Scientist: The surface this minibinder covers is a patch of strands and loops on a bacterial biotin carboxyl carrier protein, part of acetyl-CoA carboxylase.

The target is MWATPVAEGKTINSPIVGVFYAAPSPDSNPYVSVGQKISKGDTICIVEAMKCMNEIQSELDGEVTEVLVKDGDLVEYGQPLFRVK

The starting binder is SRLWGNPRVRRALRRYVRAVRANGEDEAADEIERHAAGAERNNVRVVQELNRAAERVLERHGGELDAAVIEVQRLRDDLIDEMLAWWHARLAAR

Predicted structure:
Amino acid sequence: MWATPVAEGKTINSPIVGVFYAAPSPDSNPYVSVGQKISKGDTICIVEAMKCMNEIQSELDGEVTEVLVKDGDLVEYGQPLFRVK
Amino acid sequence: SRLWGNPRVRRALRRYVRAVRANGEDEAADEIERHAAGAERNNVRVVQELNRAAERVLERHGGELDAAVIEVQRLRDDLIDEMLAWWHARLAAR
Repeated sequence: MWATPVAEGKTINSPIVGVFYAAPSPDSNPYVSVGQKISKGDTICIVEAMKCMNEIQSELDGEVTEVLVKDGDLVEYGQPLFRVK
Repeated sequence: SRLWGNPRVRRALRRYVRAVRANGEDEAADEIERHAAGAERNNVRVVQELNRAAERVLERHGGELDAAVIEVQRLRDDLIDEMLAWWHARLAAR
């Protein structure tokens, strides 16, 4: 469990281990940016595992306040990816 | 898109598509080629189609990992490796 959630909004956490990508290609705009309103079911990032590109959908409605990881980062199960208010 | 203009990616694509067609999955091969011909950006959907095509070849061979299926899977992996290498090189250049 992460030690700092009290000071921030809620987080959307990775459902799998893999490599994080914010966009559907390196030349595309990110799926979401800080300040953007999102709804449940919106695709917000990719986590690539074993050559499978897994689209991750938001579990929350709200506004993205922070992107907590960078393209190419290895992320763990349950690791916070986005902060949402 | 620049992905499909990359000569290593294009070579890997041609080898994979040829193997998919040789194993009777012309519709899957057509779909892959359509994405490669038309899209202006790298598409996560294309990678999903590559994996789907290999699954269809495996199903056509009764779920057996015979030499033909193994070759198709190897060529899929080679193509995805080249696509990911291209992706990482583009990120590093930004």

What does that surface offer?

Colleague: The target's strands present Tyr21, Ile46, Met53 and Glu55. Its loops supply the run from Pro24 to Ser28, plus Lys51 and Asp71. The binder initially meets them with helices 3 and 4 and its tail. Every structure and outcome we discuss is computed, not measured. Each step swaps binder residues in the template, meaning the best design so far.

Scientist: Loop residue Asn42 only grazes target Pro24. Should asparagine 42 to aspartate go into affinity maturation?

Colleague: Yes, it is predicted to boost binding and joins the template. Asp42 still just grazes Pro24, so contacts don't explain the gain. Aspartate often caps the start of a helix, and may steady helix 3.

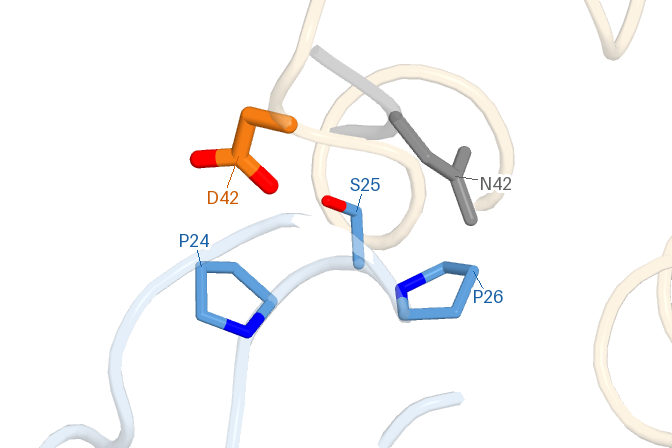
Asparagine 42 to aspartate near Pro24, Ser25 and Pro26, with the old side chain gray, the new one orange and target residues blue. Dashes in these pictures mark polar contacts in a single prediction; the text follows the consensus of the predictions, so the two can differ.

Scientist: Asn43, in helix 3, shares a backbone hydrogen bond with target Pro24 and rests against Ser25. After asparagine 43 to alanine, does the binder attach better?

Colleague: Yes, far better in the prediction, so we keep it. Ala43 retains both contacts, and the binder's Glu40 backbone now bonds to target Ser25, although binder Leu84 leaves target Met53. A small, helix-friendly side chain probably lets the backbones settle together.

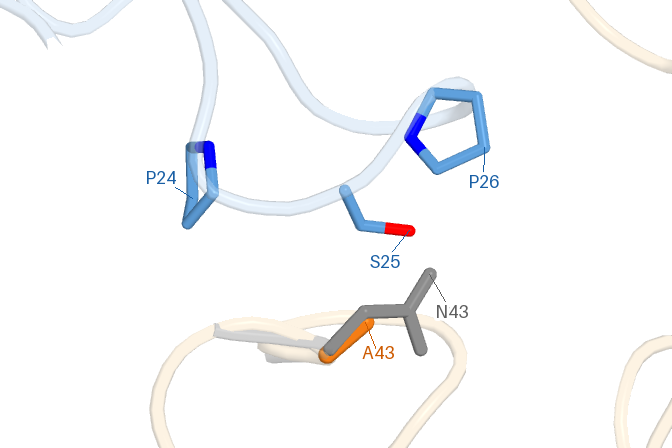
Asparagine 43 to alanine beside target Pro24, Ser25 and Pro26.

Scientist: Glu49, in helix 3, has no lasting contact with the target. True or false: glutamate 49 to leucine would favor binding.

Colleague: False; it is predicted to disfavor binding strongly, and Glu49 stays. Leucine makes no contact either, but backbone bonds from binder Glu40 to target Ser25 and binder Val44 to target Pro24 disappear. Perhaps the glutamate helps position that stretch.

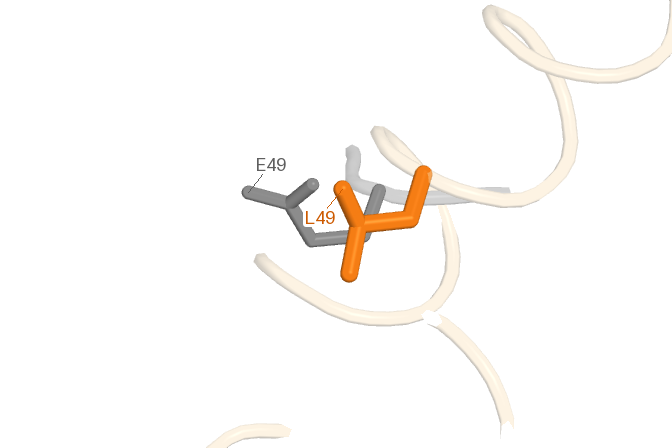
Glutamate 49 to leucine, with no target residue close enough to draw.

Scientist: In helix 4, Arg90 lies against target Pro26 and forms a salt bridge with Asp27, while Leu91 contacts target Tyr21 and Asp71. What's the verdict on arginine 90 to tryptophan with leucine 91 to methionine?

Colleague: Unfavorable, with much weaker predicted binding, so neither is kept. Trp90 meets Pro26 and Asp27 without a salt bridge, and Met91 only brushes Pro26 and Asp71. Binder Asn51 loses its bond to the target's Lys51 backbone, though binder Val44 and Leu84 gain contacts. Lost charge pairing and looser packing could both contribute.

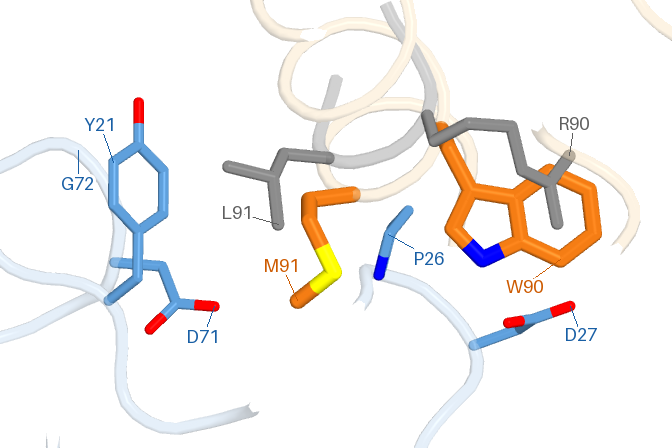
Arginine 90 to tryptophan and leucine 91 to methionine near target Tyr21, Pro26, Asp27 and Asp71.

Scientist: Glu27, in helix 2, sits away from the target. Is the glutamate 27 to aspartate variant going to bind worse?

Colleague: No, about equally in the model, and the template stands. Aspartate keeps the charge and is also out of reach.

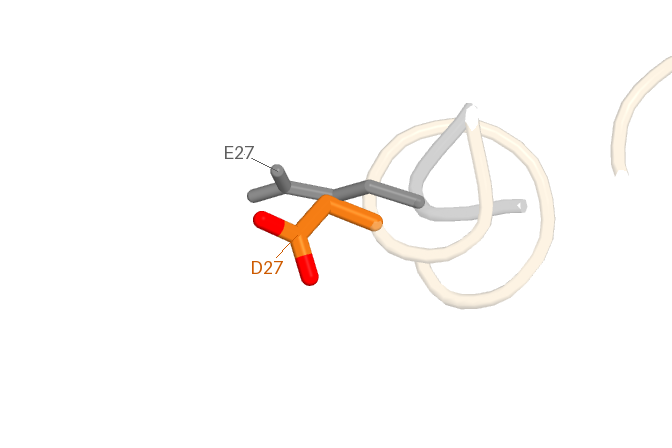
Glutamate 27 to aspartate, with no target residue near enough to show.

Scientist: His35, also in helix 2, doesn't engage the target. How does histidine 35 to arginine look?

Colleague: Poor; predicted binding deteriorates, and the swap is set aside. Arg35 doesn't engage it either, so the contacts offer no explanation.

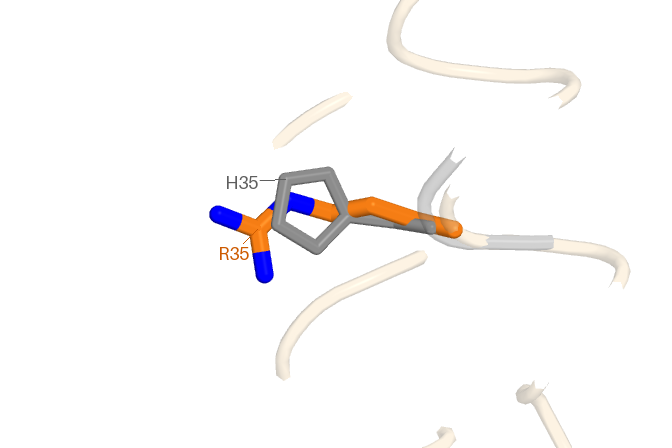
Histidine 35 to arginine, with no target residue in drawing range.

Scientist: Asp81, in helix 4, forms a salt bridge with target Lys51. Should aspartate 81 to proline go into affinity maturation?

Colleague: No, it is expected to undermine binding badly. Pro81 touches Lys51 but cannot pair with its charge, and binder Asp77 loses contact with that lysine. A proline in mid-helix probably distorts the helix as well.

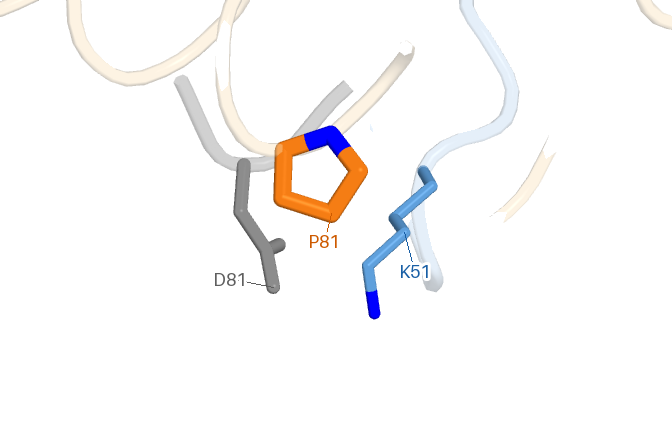
Aspartate 81 to proline beside target Lys51.

Scientist: Ala43 bonds to the target's Pro24 backbone and touches Ser25, while Arg94, in the tail, forms a salt bridge with target Asp71. After alanine 43 to proline and arginine 94 to tyrosine, does the binder attach better?

Colleague: No, it is predicted to attach far less well, and both are dropped. The model finds no reliable placement, so I can't describe new contacts. Proline lacks a backbone amide hydrogen and tyrosine lacks a positive charge; either might matter.

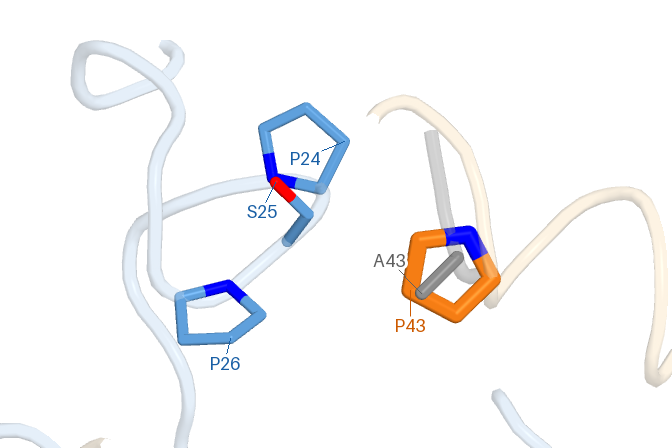
Alanine 43 to proline near target Pro24, Ser25 and Pro26.

Scientist: Ala36 in helix 2 and Val46 in helix 3 make no regular target contact. True or false: alanine 36 to arginine with valine 46 to phenylalanine would favor binding.

Colleague: True, as predicted, and both enter the template. Neither new residue engages the target. They might stabilize the binder's own fold, but the contacts don't say, and neither can be credited alone.

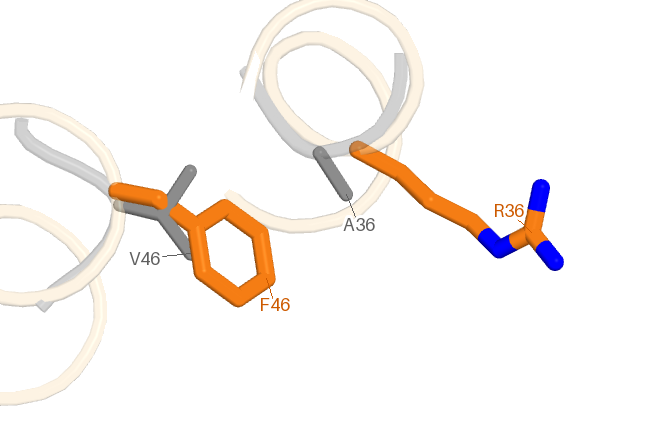
Alanine 36 to arginine and valine 46 to phenylalanine, with no target residue close enough to draw.

Scientist: Val57, in helix 3, is outside the interface. What's the verdict on valine 57 to isoleucine?

Colleague: Neutral. Computed binding is essentially unchanged, so valine stays. Isoleucine is a similar branched hydrophobic residue and remains outside the interface.

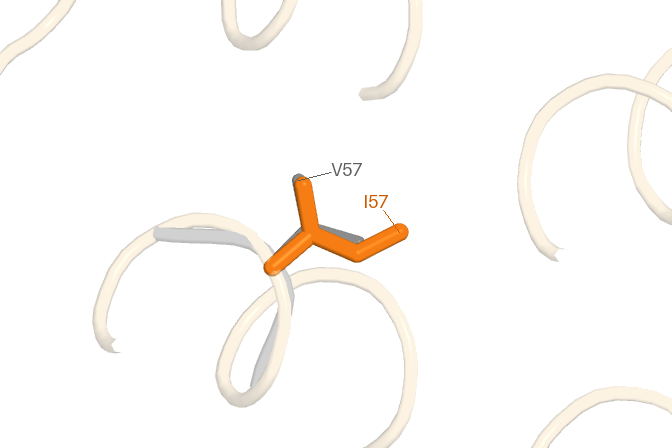
Valine 57 to isoleucine, with no target residue near enough to show.

Scientist: Binder Glu27 is still clear of the target. On this template, is glutamate 27 to aspartate going to bind worse?

Colleague: No, again about equally by prediction, and glutamate remains. The shorter acid makes no contact here either.

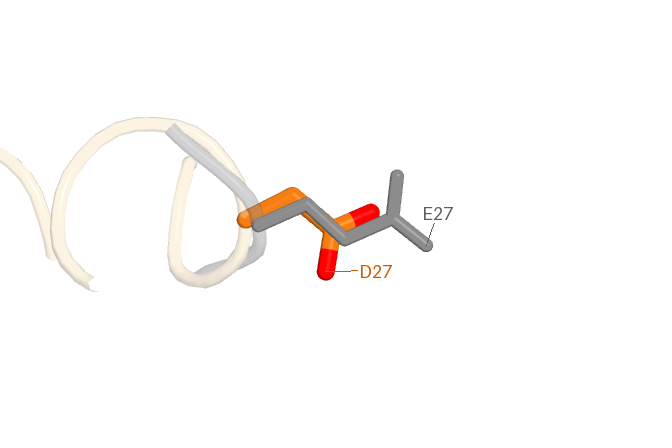
Glutamate 27 to aspartate, with no target residue in drawing range.

Scientist: Leu75, Leu79 and Glu82 lie in helix 4 without holding the target. How do leucine 75 to lysine, leucine 79 to valine and glutamate 82 to alanine look together?

Colleague: Poor; modelled binding deteriorates, and none carries forward. The replacements make no lasting contacts. Losing the leucines might loosen the helical bundle, but this step can't single out a cause.

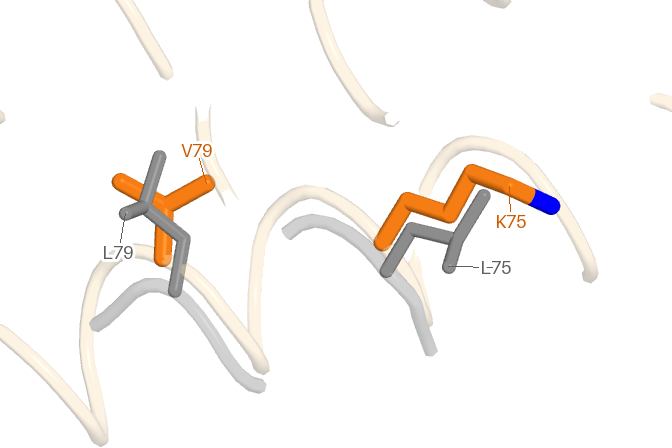
Leucine 75 to lysine and leucine 79 to valine, with no target residue close enough to draw.

Scientist: Val9, His35 and Leu58, in helices 1, 2 and 3, are all off the interface. Should valine 9 to threonine, histidine 35 to arginine and leucine 58 to valine go into affinity maturation?

Colleague: Yes, together they are predicted to boost binding, and they join the template. They stay off the interface, yet the binder's Asp42 and Ala43 backbones gain bonds to target Ser25, and binder Gln48 bonds to the target's Met53 backbone. Binder Leu91 leaves target Tyr21. That suggests a subtle reseating. Arg35 alone did worse on an earlier template, so its effect may depend on context, or the other swaps may outweigh it.

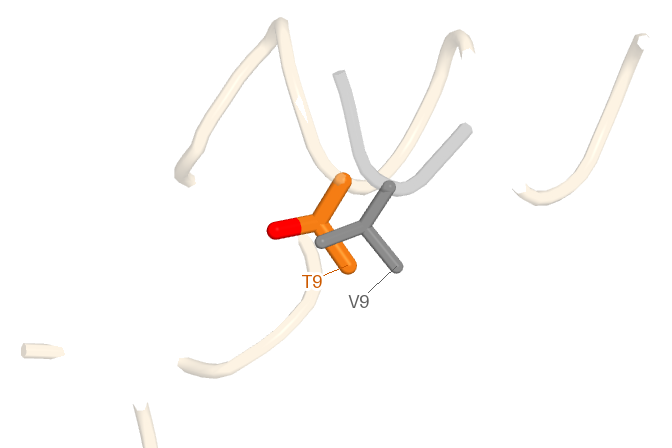
Valine 9 to threonine, with no target residue near enough to show.

Scientist: Glu40, in helix 2, bonds through its backbone to target Ser25. Gln48, in helix 3, bonds to target Glu55 and the Met53 backbone. His88, in helix 4, touches and hydrogen-bonds to target Tyr21. After glutamate 40 to aspartate, glutamine 48 to arginine and histidine 88 to arginine, does the binder attach better?

Colleague: No, far less well in the prediction, so the template holds. Asp40 keeps its bond, but Arg48 merely leans on Glu55 and Arg88 hardly reaches Tyr21. Binder Asp42, Ala43 and Asn51 also lose hydrogen bonds, while binder Leu84 and Leu91 gain packing. The long arginines may suit these sites poorly, though no swap is isolated.

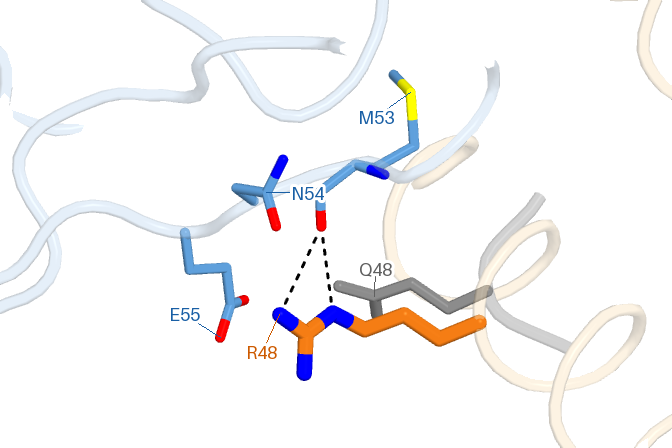
Glutamine 48 to arginine near target Met53, Asn54 and Glu55.

Scientist: Asp77, in helix 4, rests against target Lys51. True or false: aspartate 77 to glutamate would favor binding.

Colleague: False; predicted binding is about the same, and aspartate stays. Glu77 rests against the same lysine, so either acid seems to fit.

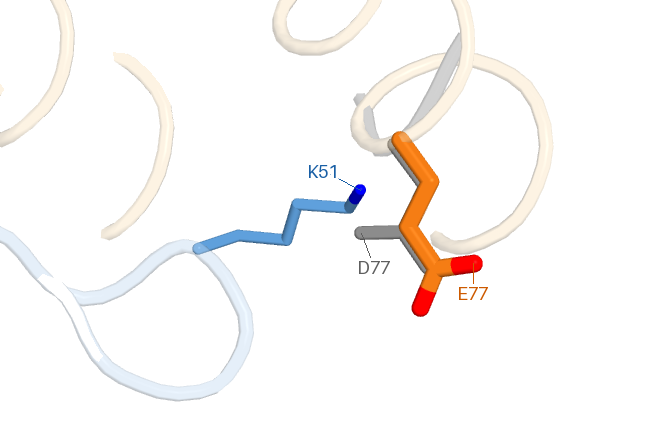
Aspartate 77 to glutamate beside target Lys51.

Scientist: Arg41, in helix 2, bonds through its backbone to target Ser28. Val44, in helix 3, bonds to the target's Pro24 backbone and nestles among Pro24, Ile46 and Met53. Ile80, in helix 4, touches target Lys51. What's the verdict on arginine 41 to lysine, valine 44 to methionine and isoleucine 80 to valine?

Colleague: Unfavorable, with much weaker computed binding; none is kept. Each retains its contacts, and Met44 also reaches target Glu55. But binder Asp42 and Ala43 lose their bonds to target Ser25, and binder Gln48 its bond to Glu55. The longer methionine may crowd the site, though the other swaps could contribute.

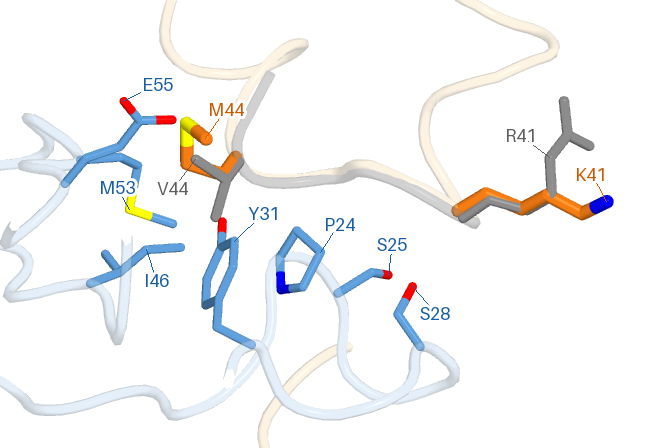
Valine 44 to methionine and arginine 41 to lysine near target Pro24, Ser25, Ser28, Ile46, Met53 and Glu55.

Scientist: Leu91, in helix 4, now lies against target Asp71. Is the leucine 91 to asparagine variant going to bind worse?

Colleague: Yes, it is predicted to be worse, so leucine stays. Asn91 only skims target Tyr21, Pro26 and Asp71. Methionine also made light contact here, so leucine's shape may matter as well as its hydrophobicity.

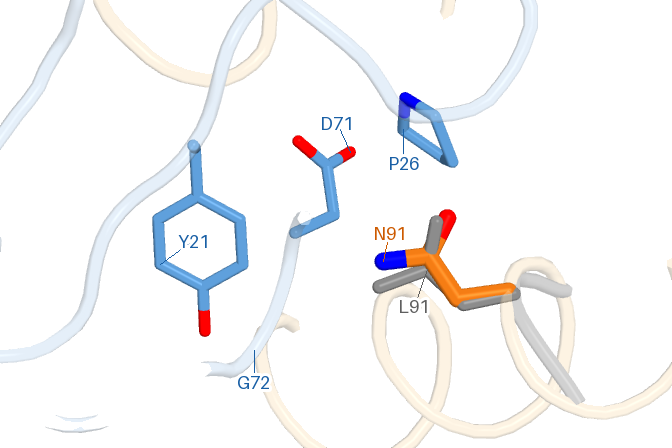
Leucine 91 to asparagine near target Tyr21, Pro26, Asp71 and Gly72.

Scientist: Which design comes out best overall?

Colleague: The one carrying Thr9, Arg35, Arg36, Asp42, Ala43, Phe46 and Val58. It is predicted to bind far better than the start, with a confidently modelled interface.

Its sequence is SRLWGNPRTRRALRRYVRAVRANGEDEAADEIERRRAGAERDAVRFVQELNRAAERVVERHGGELDAAVIEVQRLRDDLIDEMLAWWHARLAAR

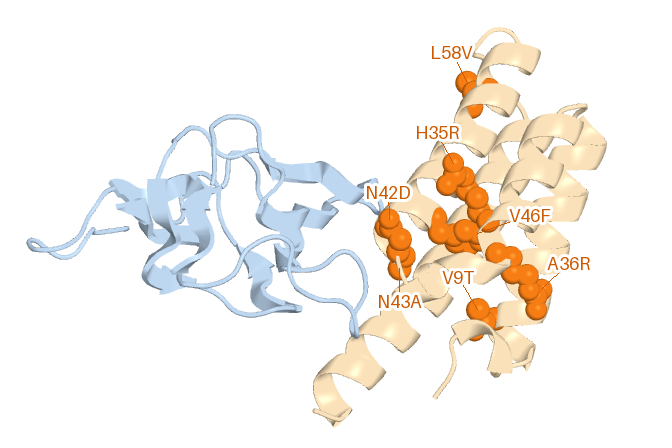
The final complex, with the target pale blue, the binder pale orange and side chains that differ from the start as orange spheres.

Scientist: So what does this target want from a binder?

Colleague: The predictions favor binder residues 40 to 44 laying their backbone along target Pro24, Ser25 and Ser28, with aspartate at 42 and a small alanine at 43. Compact binder Val44 and Val47 cover target Met53, and binder Trp87, never swapped, spans target Tyr21, Pro24 to Pro26 and Met53.

Around that core they favor hydrogen-bonding side chains at binder positions 48, 51 and 88, and leucine at 91. Charges are paired: binder Asp81 with target Lys51, binder Arg90 with target Asp27, and binder Arg94 with target Asp71.

They argue against proline at 81 and leucine at 49. Less certainly, because those swaps came in groups, they discourage proline at 43, a longer side chain at 44, arginine at 48 or 88, and aromatic replacements for Arg90 and Arg94. Residues outside the interface shift predicted binding in both directions, so they need care too.